The target is acetyl-CoA synthetase.

Target sequence: MRPGTVISLVLKPRTDDKRWTAARSSAPVFVLMSGWRVDADGTAHASLRCAGTRGGSAKVTASAKAPDVAGAARVAFTLDIKVVPYPQEG

Starting antibody Fv, with heavy (HC) and light (LC) chains each numbered sequentially: VH: QVQLVQSGAEVKKPGASVKVSCKASGYTFTDYAMHWVRQAPGQGLEWMGWIFPDDGDTNYTQMFQGRVTMTRDTSISTAYMEVSRLRSDDTAVYYCARDTEEFIAAYYFDVWGKGTTVTVSS VL: QSALTQPPSASGSPGQSVTISCTGTSSDGGRLVNVSWYQQHPGKAPKLMIYEVSKRPSGVPDRFSGSKSGNTASLTVSGLQAEDEADYYCSSLNEETPLVFGGGTKLTVL

None of these binders was made or assayed; structures and outcomes alike are predictions.

## Round 1

Problem: Do HC phenylalanine 103 to asparagine and LC asparagine 94 to glutamate help or harm binding?

Solution: They are predicted to help, and both pass into the parent, the best design so far. In CDR-H3, Asn103 keeps the phenylalanine's contacts with target Ala22 and Trp36 and its backbone hydrogen bond to Ala23, so the ring seems dispensable. LC residue 94 still only grazes target Val29, while LC Val33 gains contact with target Ala51. Neither mutation can be credited alone.

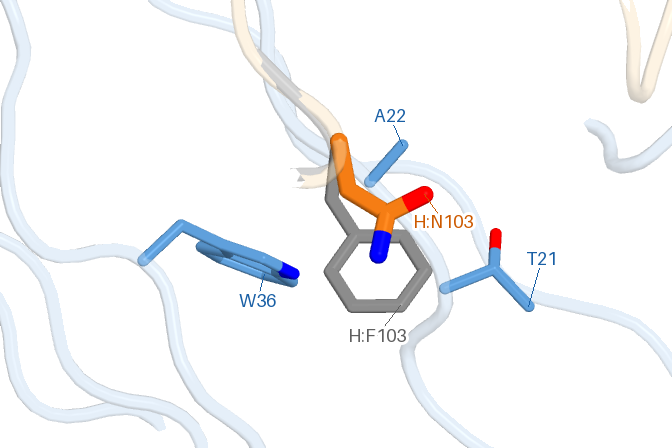
HC phenylalanine 103 (gray) to asparagine (orange), with target Thr21, Ala22 and Trp36 (blue). Each close-up shows one of several predicted models, with close polar atoms joined by dashes; some don't hold up in repeat predictions, and the text doesn't count them.

## Round 2

Problem: How do HC phenylalanine 52 to glutamine and HC asparagine 103 to tryptophan rate as modifications?

Solution: Very harmful, by prediction, so the parent stays. In the parent, CDR-H2 Phe52 lies against target Arg24, and HC Asn103 against target Ala22 and Trp36. The variant cannot be placed reliably, so a lost ring or crowding by tryptophan are only possible causes.

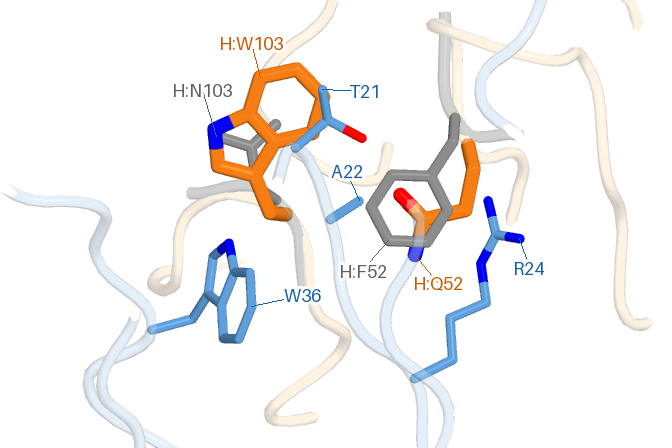
HC phenylalanine 52 to glutamine and asparagine 103 to tryptophan, with target Thr21, Ala22, Arg24 and Trp36.

## Round 3

Problem: Do HC phenylalanine 52 to isoleucine and HC asparagine 103 to phenylalanine weaken or strengthen the grip?

Solution: They greatly weaken the predicted grip and are dropped. Again no dependable pose emerges. Since the starting design accommodates HC Phe103, suspicion falls on HC position 52, where a flat ring may suit target Arg24 better than glutamine or isoleucine does.

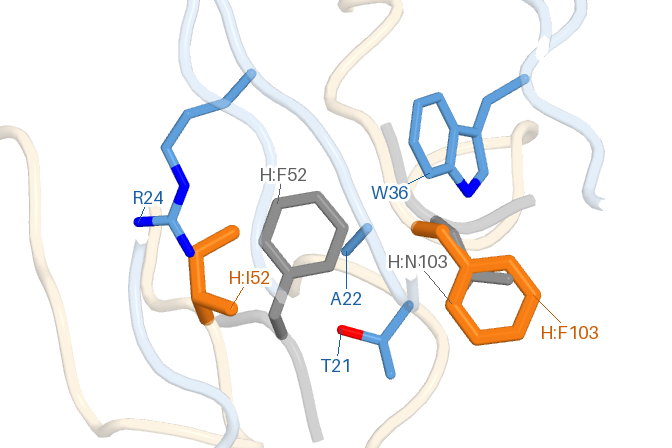
HC phenylalanine 52 to isoleucine and asparagine 103 to phenylalanine, with target Thr21, Ala22, Arg24 and Trp36.

## Round 4

Problem: Does HC alanine 105 to phenylalanine leave binding unchanged?

Solution: No, predicted binding goes up, and the mutation is kept. The CDR-H3 alanine only brushes target Leu32 and Met33, whereas phenylalanine reaches Arg24, plausibly because aromatic rings pair well with arginine's flat, charged group. HC Phe52 switches from target Arg24 to Ala22.

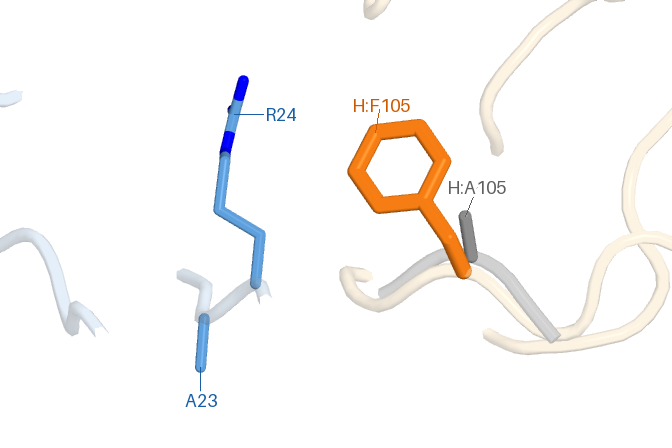
HC alanine 105 to phenylalanine, with target Ala23 and Arg24.

## Round 5

Problem: Do HC isoleucine 104 to threonine and LC arginine 31 to aspartate give better affinity than the parent has?

Solution: Yes, better predicted affinity, and both carry forward. HC Ile104 rests against target Ala23, Met33, Ser34 and Trp36; threonine keeps the Trp36 contact and hydrogen-bonds to the Ala23 backbone. In CDR-L1, the parent's Arg31 has no stable partner, while aspartate contacts target Thr53 and bonds to it through its own backbone. A negative charge may also suit nearby target Arg54. Either mutation could supply the gain.

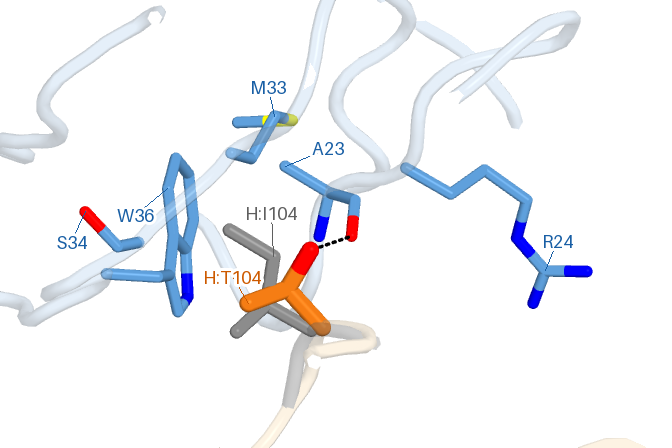
HC isoleucine 104 to threonine, with target Ala23, Arg24, Met33, Ser34 and Trp36.

## Round 6

Problem: With HC aspartate 57 to glutamate and HC phenylalanine 105 to histidine, how does the binder compare with the parent?

Solution: It is predicted to underperform badly and is discarded. HC Glu57 keeps the salt bridge to target Arg24 and now also presses against it. HC His105 still touches that arginine, and HC Phe52 returns to it. These contacts do not explain the loss.

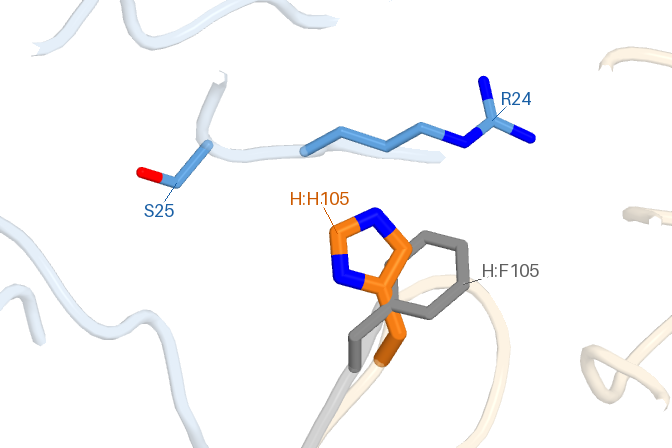
HC phenylalanine 105 to histidine, with target Arg24 and Ser25.

## Round 7

Problem: Does HC tyrosine 107 to isoleucine help or harm binding?

Solution: It harms predicted binding severely and is dropped. CDR-H3 Tyr107 sits against target Pro28, and the variant has no trustworthy pose. Aromatic rings stack well on proline, which branched isoleucine probably cannot imitate.

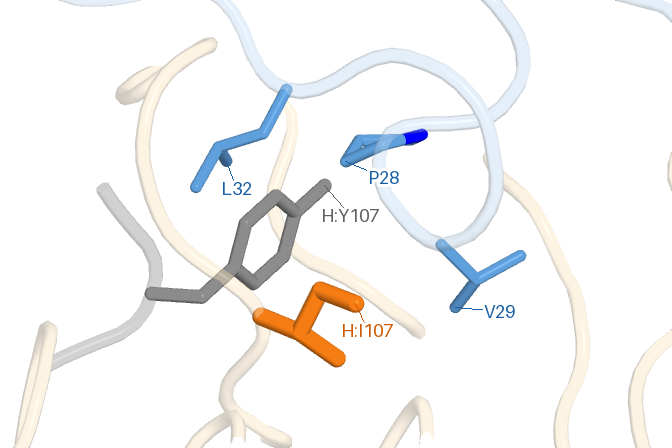
HC tyrosine 107 to isoleucine, with target Pro28, Val29 and Leu32.

## Round 8

Problem: How do HC alanine 106 to glycine and LC valine 53 to aspartate rate?

Solution: Beneficial, as modelled, and both join the parent. HC residue 106 skims target Leu32 before and after, and residue 53 in CDR-L2 makes no lasting target contact in either form. The contacts leave this gain unexplained.

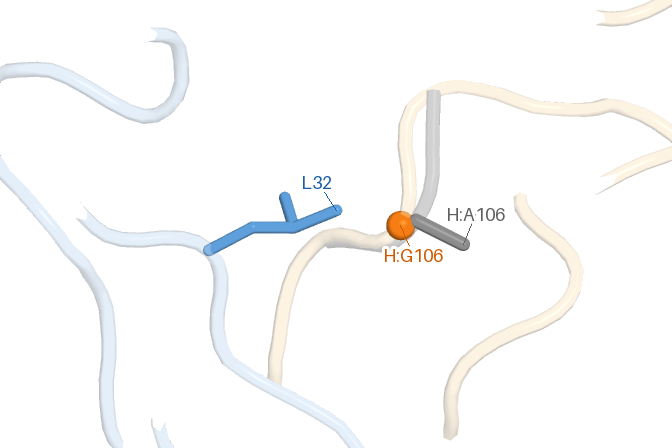
HC alanine 106 to glycine, with target Leu32.

## Round 9

Problem: Do HC threonine 104 to aspartate and LC leucine 93 to valine weaken or strengthen the grip?

Solution: They sharply weaken the computed grip, so the parent stands. HC Asp104 stays against target Met33 and Trp36 but loses the hydrogen bond to Ala23. In CDR-L3, the shorter valine keeps target Val29 but gives up Pro28 and Leu32, and LC Pro98 also loses target Pro28. Both mutations may contribute.

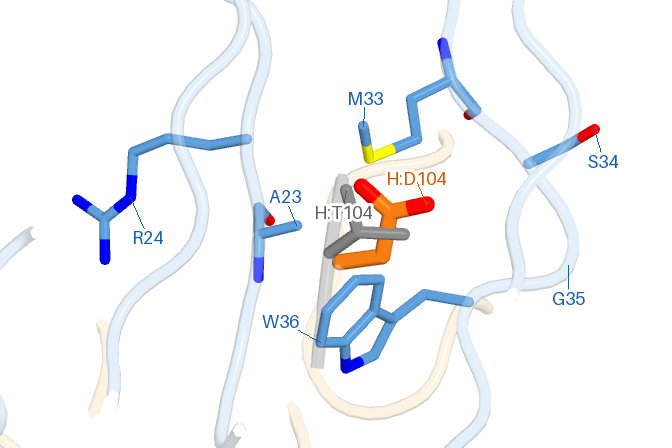
HC threonine 104 to aspartate, with target Ala23, Arg24 and Met33 through Trp36.

## Round 10

Problem: Do HC asparagine 103 to serine and HC tyrosine 107 to arginine leave binding unchanged?

Solution: No, predicted binding falls steeply, and neither is kept. The parent's residues meet target Ala22 and Pro28 respectively, but the variant's placement is uncertain. Losing the ring at HC 107 is a plausible cause, given round 7, though serine may share the blame.

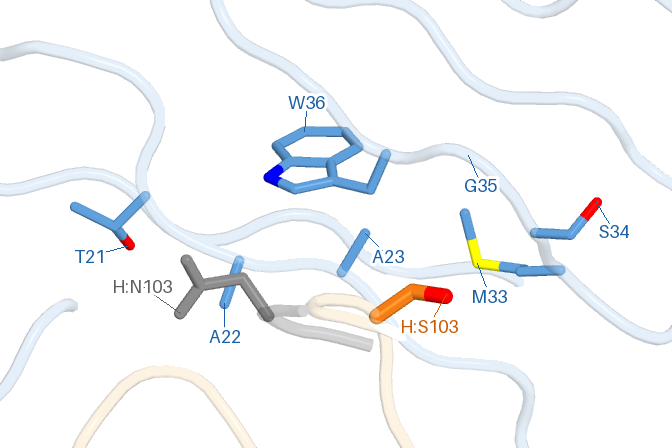
HC asparagine 103 to serine, overlaid on the parent's pose, with target Thr21 through Ala23 and Met33 through Trp36.

## Round 11

Problem: Do HC glutamate 101 to threonine and HC tyrosine 107 to phenylalanine improve on the parent's affinity?

Solution: No, predicted affinity is far poorer, and both are dropped. HC Glu101 touches target Ser34 and hydrogen-bonds to the Gly35 backbone; the shorter threonine does neither. HC Phe107 still meets target Pro28, although LC Leu93 loses target Leu32 and LC Pro98 loses target Pro28. The missing glutamate looks costly, but the tyrosine hydroxyl may matter too.

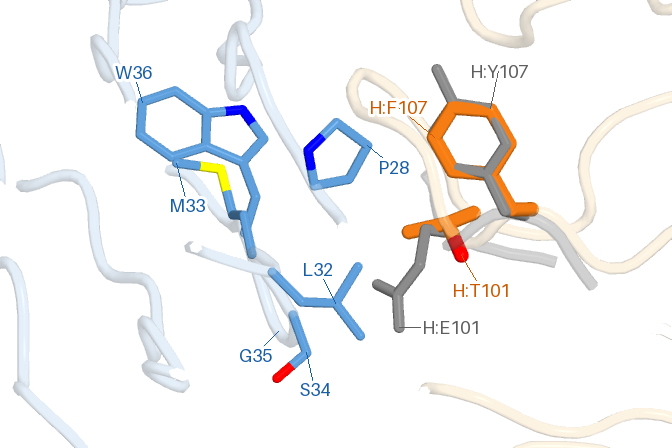
HC glutamate 101 to threonine and tyrosine 107 to phenylalanine, with target Pro28 and Leu32 through Trp36.

## Round 12

Problem: How does LC glutamate 52 to serine compare with the parent?

Solution: It is expected to roughly match the parent, which stays. Neither side chain at this CDR-L2 position engages the target consistently, which probably explains the tolerance.

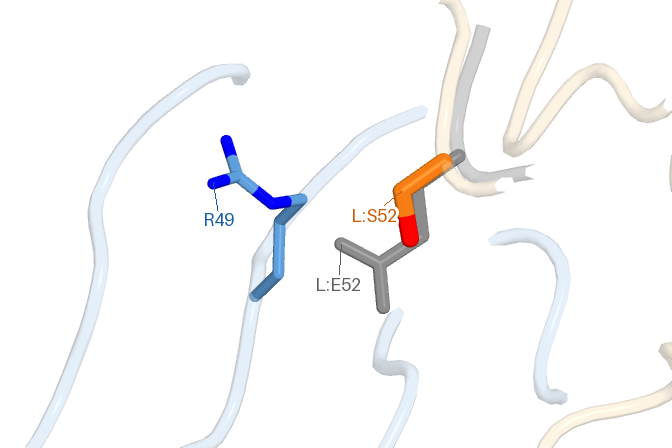
LC glutamate 52 to serine, with target Arg49.

## Round 13

Problem: Do HC threonine 104 to aspartate and LC aspartate 31 to glycine help or harm binding?

Solution: They are predicted to harm it greatly and are discarded. LC Gly31 retains only a faint contact with target Thr53, and HC Asp104 again loses the bond to target Ala23. Two large losses sharing this aspartate suggest that a charge with no donor hydroxyl fits poorly beside target Met33 and Trp36, though neither round isolates it.

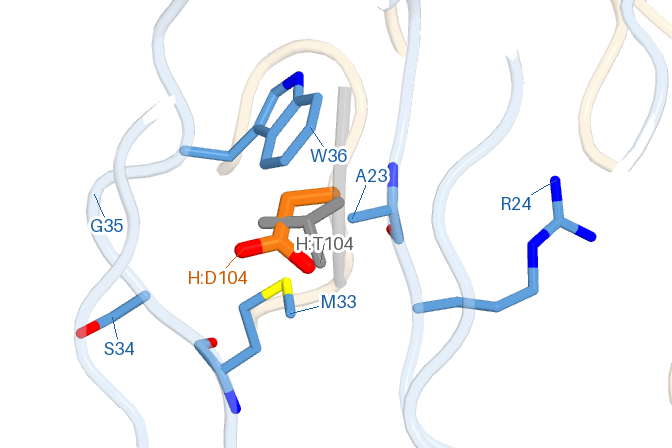
HC threonine 104 to aspartate, with target Ala23, Arg24 and Met33 through Trp36.

## Round 14

Problem: How does HC aspartate 54 to glutamate rate?

Solution: About neutral, by prediction, so the parent remains. The CDR-H2 aspartate grazes target Lys65. The longer glutamate also brushes target Gly71, Ala72 and Ala73, apparently too lightly to matter.

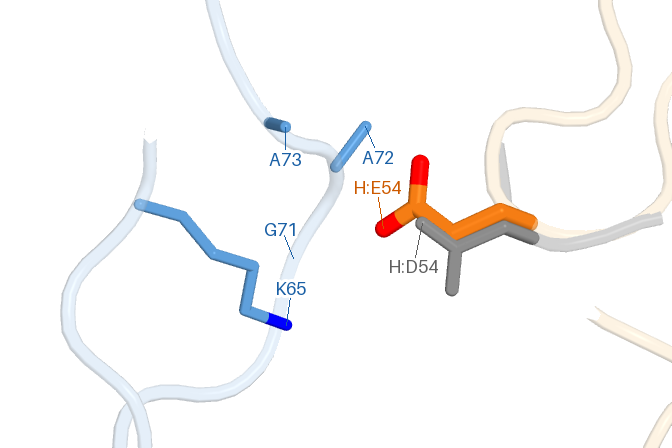
HC aspartate 54 to glutamate, with target Lys65, Gly71, Ala72 and Ala73.

## Round 15

Problem: Do LC aspartate 28 to alanine and LC glutamate 95 to lysine weaken or strengthen the grip?

Solution: Neither; the modelled grip is essentially unchanged, and the parent stays. LC Ala28 loses the aspartate's contact with target Arg54, while LC residue 95 leans on target Phe30 with either charge. Neither acid seems essential, unless opposing effects cancel.

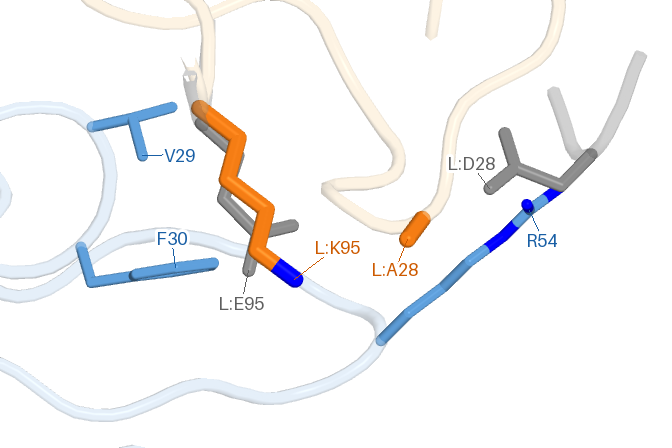
LC aspartate 28 to alanine and glutamate 95 to lysine, with target Val29, Phe30 and Arg54.

## What the predictions favor

The best design comes from round 8 and is predicted to bind far better than the start, with a confidently modelled interface. Its new residues are HC Asn103, Thr104, Phe105 and Gly106, and LC Asp31, Asp53 and Glu94.

Final sequence: VH: QVQLVQSGAEVKKPGASVKVSCKASGYTFTDYAMHWVRQAPGQGLEWMGWIFPDDGDTNYTQMFQGRVTMTRDTSISTAYMEVSRLRSDDTAVYYCARDTEENTFGYYFDVWGKGTTVTVSS VL: QSALTQPPSASGSPGQSVTISCTGTSSDGGDLVNVSWYQQHPGKAPKLMIYEDSKRPSGVPDRFSGSKSGNTASLTVSGLQAEDEADYYCSSLEEETPLVFGGGTKLTVL

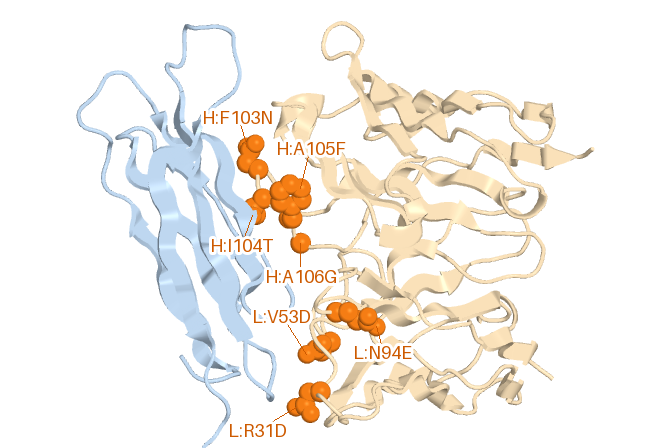
The final complex, with the target pale blue, the binder pale orange and changed side chains as orange spheres.

The predictions favor a CDR-H3 that hydrogen-bonds to the target's backbone: HC Glu101 to target Gly35, and both HC Thr104 and the backbone of HC 103 to target Ala23. They also favor aromatic rings at HC 105, against target Arg24, and HC 107, against target Pro28, each supported by a single mutation. Around these, HC Phe52 covers target Ala22, HC Asp57 pairs with target Arg24, hydrophobic LC Leu93 spans target Pro28, Val29 and Leu32, and LC Asp31 meets target Thr53.

The clearest thing to avoid is losing the ring at HC 107. On evidence from paired mutations, the predictions also disfavor a nonaromatic HC 52, aspartate at HC 104, shorter side chains at HC 101 or LC 93, and HC Glu57 combined with His105.